The target was the DUF1566 domain-containing protein from Neptunicella marina.

Target sequence: MKILKIILGTLVLVSAWATADCQNNIPASINEDQYTQITGGMLRDNTNRLLWMRCAIGQTWNQTSGRCTGDAKPMNWQQALQLAHGYVFNQQTGWRLPNMKELNTIVERQCVRPAINEGLFPDTPADDFWTSTPSMTDPTKSWVVAFFNGSNATKTQTLFPYVRLVKTAD

Starting binder sequence: MAEEILEKLKELLEKAKNGEISFKEFKKEMKKMKPKVEKEPFPKEVREILLYAIDFADEIEDMEFTYSQLEHYFGLAKFLLEENR

All structures and binding outcomes described here were computed by a predictive model rather than measured.

## Step 1: H72Y

The first change, H72Y, was in the binder's fourth helix, where the histidine lay against the target's R109 and G150. It was predicted to destabilize the complex severely, and no reliable binding pose emerged. The longer tyrosine ring may not have fitted so close to the target's backbone. The starting design remained the template, the best design so far and the basis for the next change.

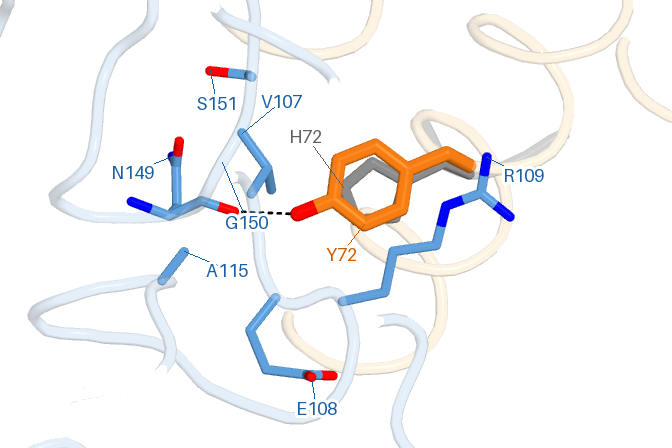
Close-up of H72Y, with the old side chain in gray, the new one in orange and target residues, including R109 and G150, in blue. The close-ups each come from a single predicted structure, whose polar contacts are dashed; the discussion ignores those that don't recur across predictions.

## Step 2: E45L

E45L replaced a glutamate in the binder's third helix that only grazed the target's R113, F148 and N149. The result was a large predicted loss, and the change was dropped. The binder could no longer be placed with confidence. Such faint contacts hardly explain this, though leucine may have been a poor match for the polar R113 and N149.

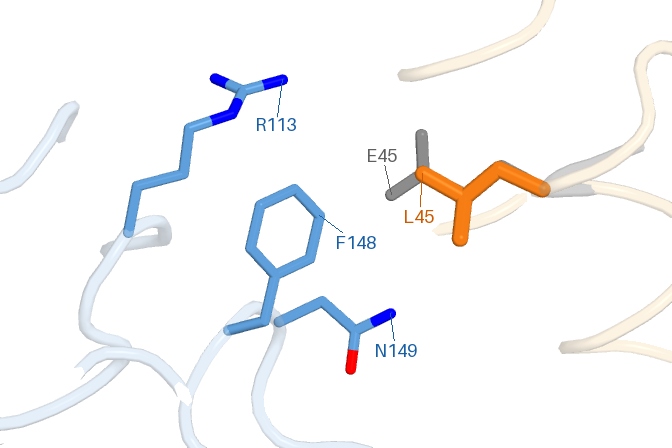
E45L beside the target's R113, F148 and N149.

## Step 3: D55W

Further along the third helix, D55 made only glancing contact with the target's W143. D55W ranked far worse than the template and was set aside. With no dependable pose to inspect, one can only suggest that tryptophan was too bulky for the space beside W143.

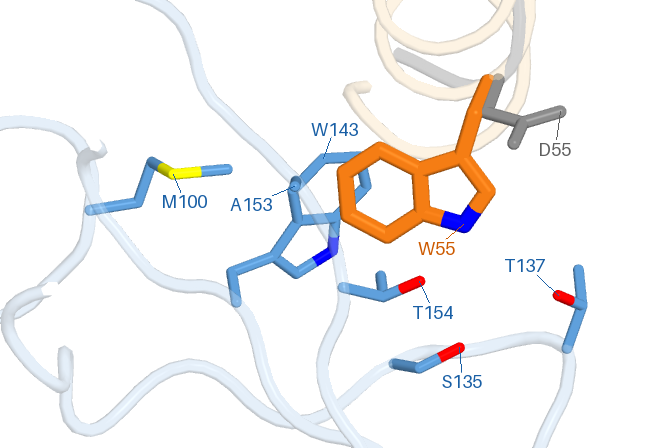
D55W laid onto the template's pose, near the target's S135, T137, W143 and T154.

## Step 4: D55Q

D55Q gave the same aspartate, at the fringe of the target's W143, a different replacement. This change was predicted to stabilize the complex greatly, and the variant became the template.

The glutamine rested on W143 and formed a hydrogen bond with the target's T154. Elsewhere, the binder's E45 gained a hydrogen bond to the target's N149, and the binder's Y52 settled against T154 and bonded to its backbone. Glutamine is one carbon longer than aspartate, uncharged and more comfortable in a helix. It probably supplied the reach this site needed without the bulk of tryptophan.

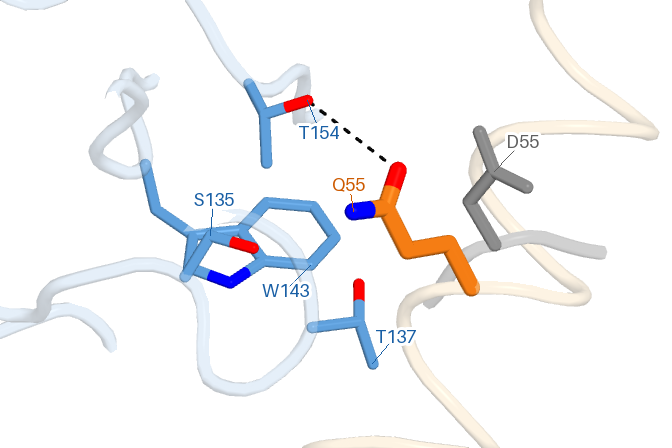
D55Q with the target's S135, T137, W143 and T154.

## Step 5: E59S

E59S shortened a well-connected residue of the third helix. The glutamate formed hydrogen bonds with the target's S135, T137 and W143 and with the backbone of M136 and T137, while also lying against these residues. The change was predicted to be strongly deleterious and was not kept. No credible pose was found, most likely because serine could not span the distance to this cluster of hydrogen bond donors.

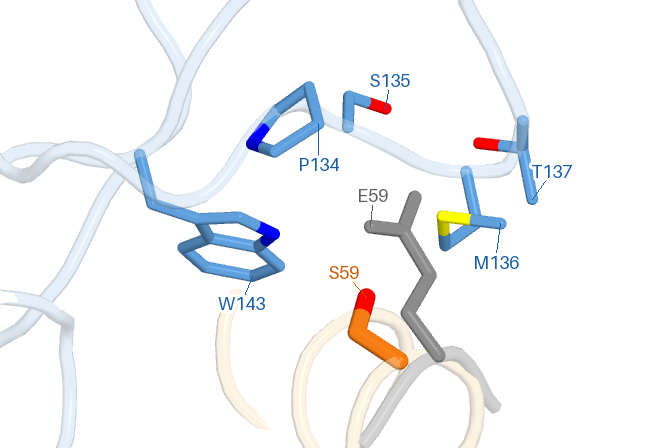
E59S overlaid on the template's pose, with the target's S135, M136, T137 and W143.

## Step 6: Y52A

In the third helix, Y52 covered the target's A153 and T154 and formed a hydrogen bond with the T154 backbone. Y52A was predicted to be neutral, so the template kept its tyrosine. The alanine merely brushed the target's W143 and N152, while the binder's Q55 now packed against T154. The tyrosine's contacts were apparently dispensable, perhaps in part because its neighbor compensated.

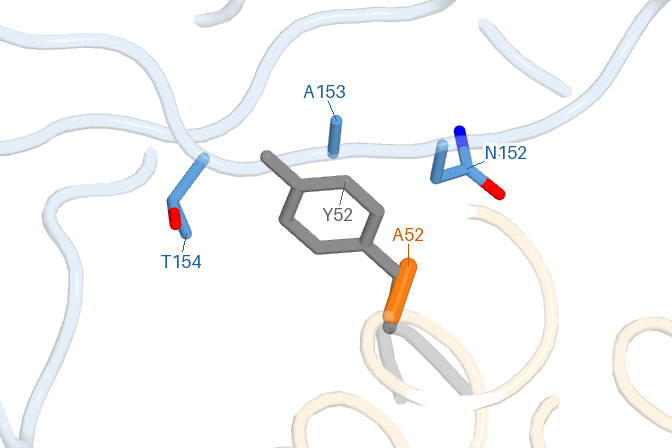
Y52A next to the target's N152, A153 and T154.

## Step 7: E59W

E59W put a large aromatic ring in place of the glutamate bonded to the target's S135–T137 loop and W143. The variant ranked far worse and was discarded. Its position on the target was uncertain. Since both a small and a large replacement fared badly, the site seemed to depend on glutamate's combination of length and hydrogen bond acceptors.

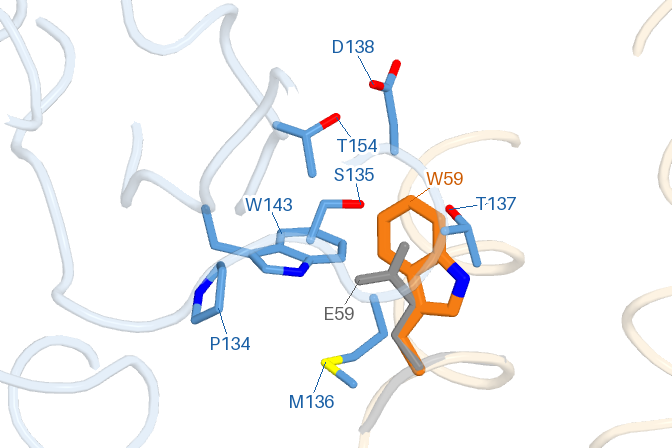
E59W superimposed on the template's pose, among the target's S135, M136, T137, W143 and T154.

## Step 8: L76Y

L76, in the binder's fourth helix, leaned on the target's N149. L76Y brought a large predicted loss, leaving the template unchanged.

The tyrosine still touched N149 and also reached the target's V112, and the binder's Q55 gained contact with the target's T154. However, the binder's S68 lost its hydrogen bonds to the target's R109, and the binder's Q69 lost its bond to the target's N104. The larger ring probably shifted the helix, gaining local contact at the expense of polar interactions a couple of turns away.

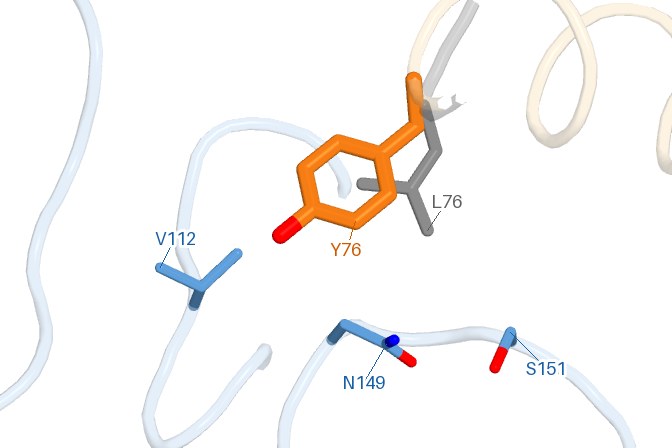
L76Y with the target's V112, N149 and S151.

## Step 9: Q69E

Q69E turned an amide in the fourth helix into an acid of nearly the same shape. The glutamine had formed hydrogen bonds with the target's N104, R109 and N152, and had rested against N104. The change was predicted to destabilize the complex and was not adopted.

The glutamate made a salt bridge with R109 and kept the bond to N152, but it touched N104 without bonding to it. The binder's Y52 and H72 also stopped packing against the target's T154 and G150, respectively. An amide can both donate and accept hydrogen bonds, whereas a carboxylate only accepts, and the salt bridge apparently did not make up the difference.

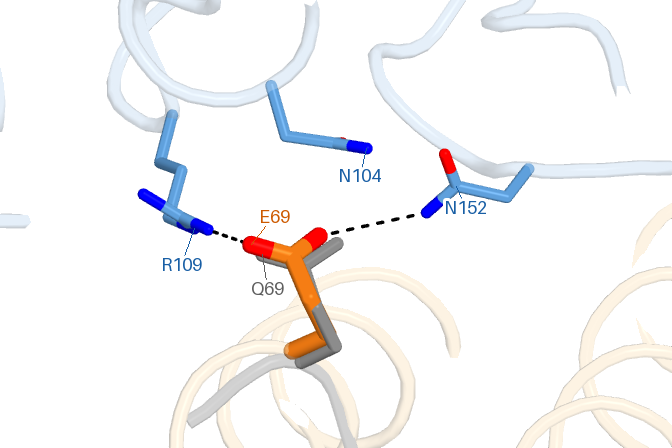
Q69E among the target's N104, R109 and N152.

## Step 10: H72D

In the current template, the binder's H72 lay against the target's R109 and G150 and also formed a hydrogen bond with the G150 backbone. H72D ranked far worse, so the histidine stayed. The variant had no trustworthy pose. Although an acid might seem a natural partner for R109, aspartate probably could not replace the ring's packing.

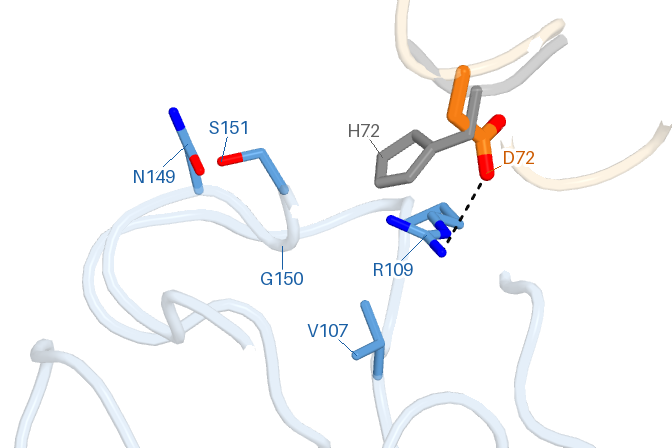
H72D near the target's V107, R109 and G150.

## Step 11: H72T

H72T offered a small, uncharged polar residue in place of the binder's histidine at the target's R109 and G150. A large predicted loss followed, and the template was retained.

The threonine touched R109 but no longer met G150. The hydrogen bond from the binder's E45 to the target's N149 disappeared, as did the backbone hydrogen bond between the binder's S68 and R109. Taken together, the tyrosine, aspartate and threonine variants suggested that this site was suited to histidine's compact, polar ring.

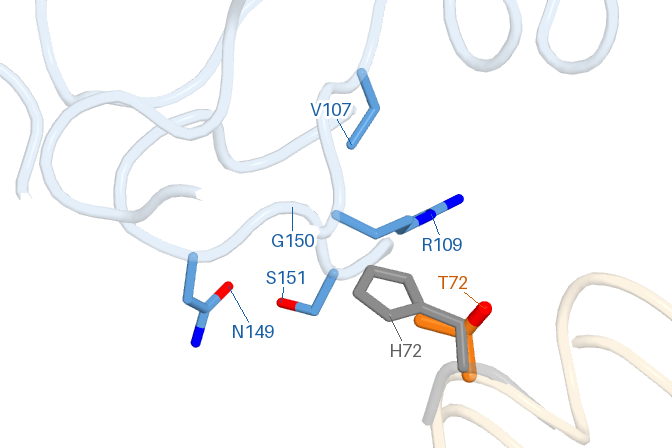
H72T with the target's R109, N149 and G150.

## Step 12: I60V

I60V trimmed a methyl group from a residue in the loop after the binder's third helix. In this template, the isoleucine had no consistent contact with the target. The change was predicted to be beneficial, and the D55Q/I60V design became the template.

The valine only skimmed the target's M100, and the binder's H72 lost its hydrogen bond to the backbone of the target's G150. These contacts did not explain the gain, although a smaller side chain may have let the loop settle more easily.

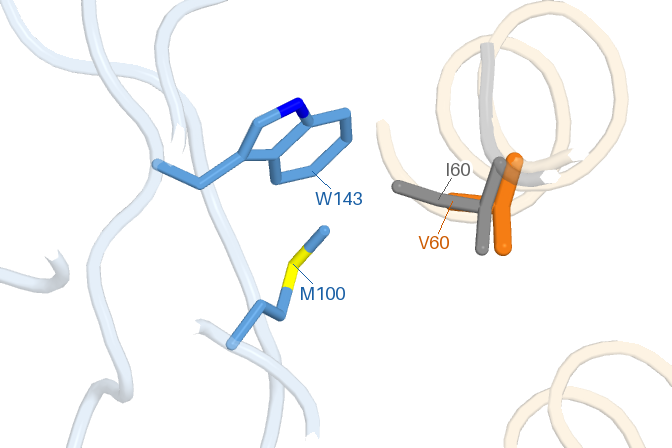
I60V beside the target's M100 and W143.

## Step 13: S68E

S68, in the fourth helix, held the target's R109 through both backbone and side-chain hydrogen bonds. S68E ranked worse than the template and was rejected. The glutamate scarcely met R109, although the binder's H72 regained its bond to the backbone of the target's G150. As at position 69, an acid near this arginine was no improvement. Serine's short side chain probably allowed a closer approach.

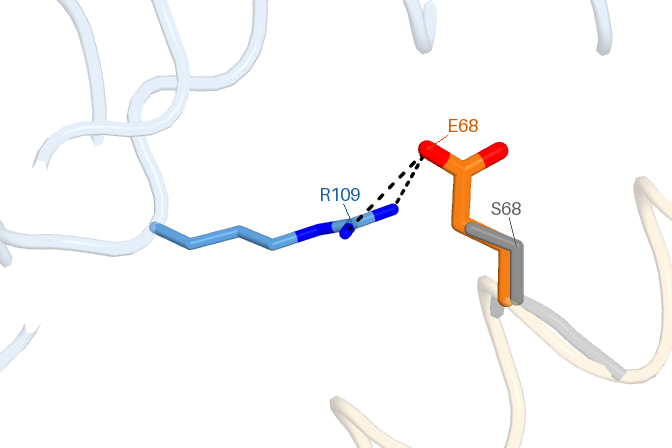
S68E facing the target's R109.

## Step 14: Y52D

Y52D placed a short acid where the binder's tyrosine covered the target's A153 and T154 and bonded to the T154 backbone. The prediction was essentially unchanged, and the template stayed as it was. The aspartate retained contact with A153 alone. Like the alanine variant, this suggested that the ring and its hydrogen bond contributed little.

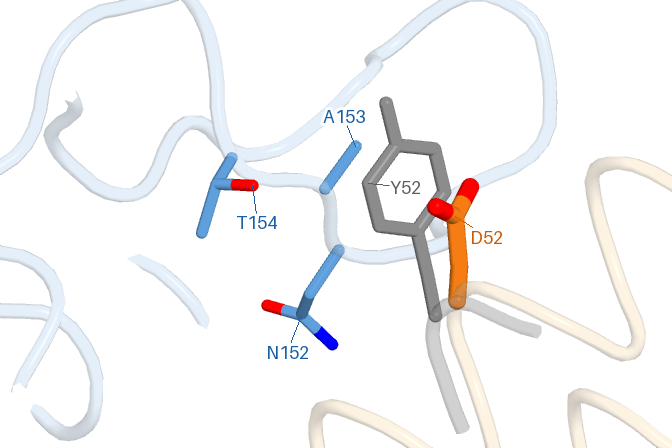
Y52D with the target's N152, A153 and T154.

## Step 15: Y52T

Y52T exchanged the same tyrosine, lying over the target's A153 and T154, for a β-branched residue. This was predicted to be deleterious and was not carried forward.

The threonine packed against the target's W143 and N152 instead, and the binder's F56 lost its contact with N152. Because alanine and aspartate had been tolerated, removal of the ring was an unlikely cause. Threonine's branch may have disturbed F56 or strained the helix.

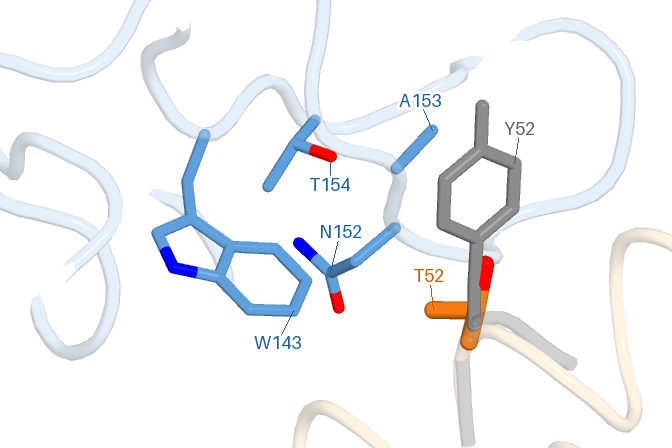
Y52T near the target's W143, N152, A153 and T154.

## Step 16: L80F

L80F enlarged a leucine near the end of the fourth helix that made no persistent contact with the target. It produced a predicted gain, and D55Q/I60V/L80F became the template.

The phenylalanine reached the target's N149. In addition, the binder's L76 gained contact with the target's S151, and the binder's E83 formed a salt bridge with the target's R113. The ring probably filled unused space and helped seat the end of the helix. Unlike tyrosine at position 76, it extended the interface without breaking existing hydrogen bonds.

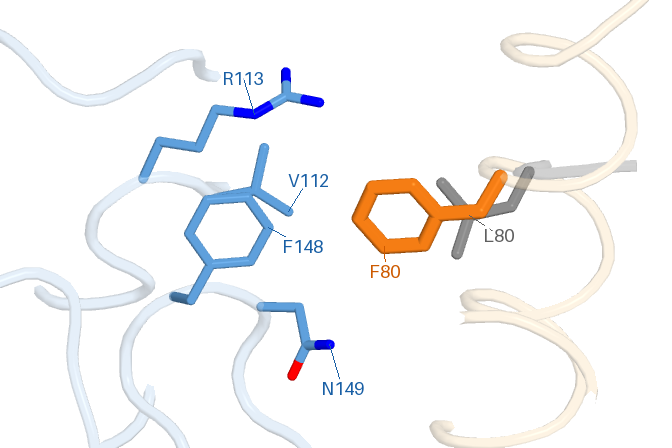
L80F with the target's V112, R113, F148 and N149.

## Step 17: E45K

E45K reversed the charge of the binder's glutamate, which now formed a hydrogen bond with the target's N149. The change was predicted to destabilize the complex, so the glutamate was kept. The lysine lost that bond and made only faint contact with the target's F148. Together with the leucine result, this suggested a preference for an acidic hydrogen bond acceptor near the target's N149 and positively charged R113.

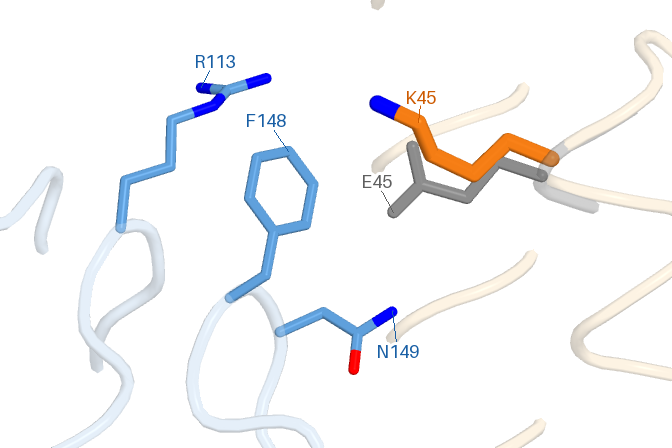
E45K beside the target's R113, F148 and N149.

## Step 18: F56Y

F56Y added a hydroxyl to a ring in the third helix that nestled against the target's M100, W143 and N152. The variant ranked far worse and was not taken up.

The tyrosine touched the same residues, but the binder's F65 lost contact with M100, and the binder's Q69 lost its hydrogen bond to the target's N104. The hydroxyl probably crowded a closely fitted, largely nonpolar patch and displaced its neighbors.

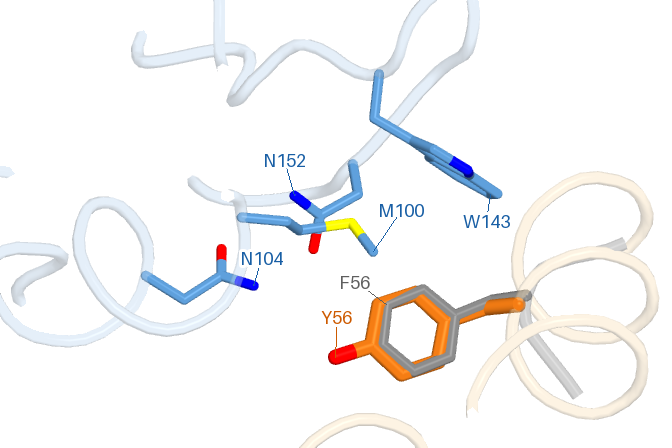
F56Y among the target's M100, N104, W143 and N152.

## The final design

The best design carried D55Q/I60V/L80F. It ranked far better than the starting binder, and its interface was predicted with confidence.

Final binder sequence: MAEEILEKLKELLEKAKNGEISFKEFKKEMKKMKPKVEKEPFPKEVREILLYAIQFADEVEDMEFTYSQLEHYFGLAKFFLEENR

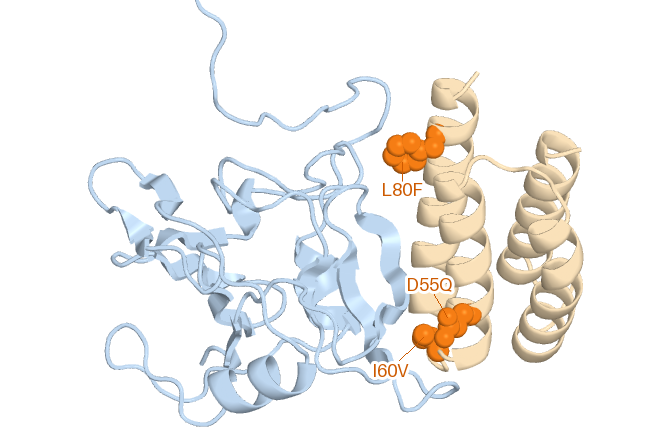
The whole final complex, with the target in pale blue, the binder in pale orange and the side chains changed by D55Q/I60V/L80F as orange spheres.

## What the target wants from a binder

Around the target's W143, the predictions favor a nonpolar ring flanked by long polar side chains. On the binder, this meant phenylalanine at 56, against the target's M100 and W143, with glutamate at 59 and glutamine at 55. In the final model, E59 bonded to the target's S135–T137 loop and W143, and Q55 bonded to S135, T137 and T154.

Around the target's N104, R109 and G150, the predictions favor a close polar fit from the binder's serine at 68, glutamine at 69 and histidine at 72. Near the target's N149, they favor glutamate at binder position 45, leucine at 76 and phenylalanine at 80. Valine was preferred to isoleucine at 60, while 52 accepted tyrosine, alanine or aspartate. The binder's D62, F65, Y73, F79 and E83 also contacted the target, but they were never varied, so their importance remained untested.

The predictions disfavor tryptophan at binder positions 55 and 59, serine at 59, tyrosine at 56, 72 and 76, threonine at 52 and 72, and leucine or lysine at 45. They also disfavor acids at 68, 69 and 72, despite the nearby R109 of the target. In these models, extra bulk helped where there appeared to be room for it, but a new contact did not pay when it cost the hydrogen bonds to the target's N104 and R109.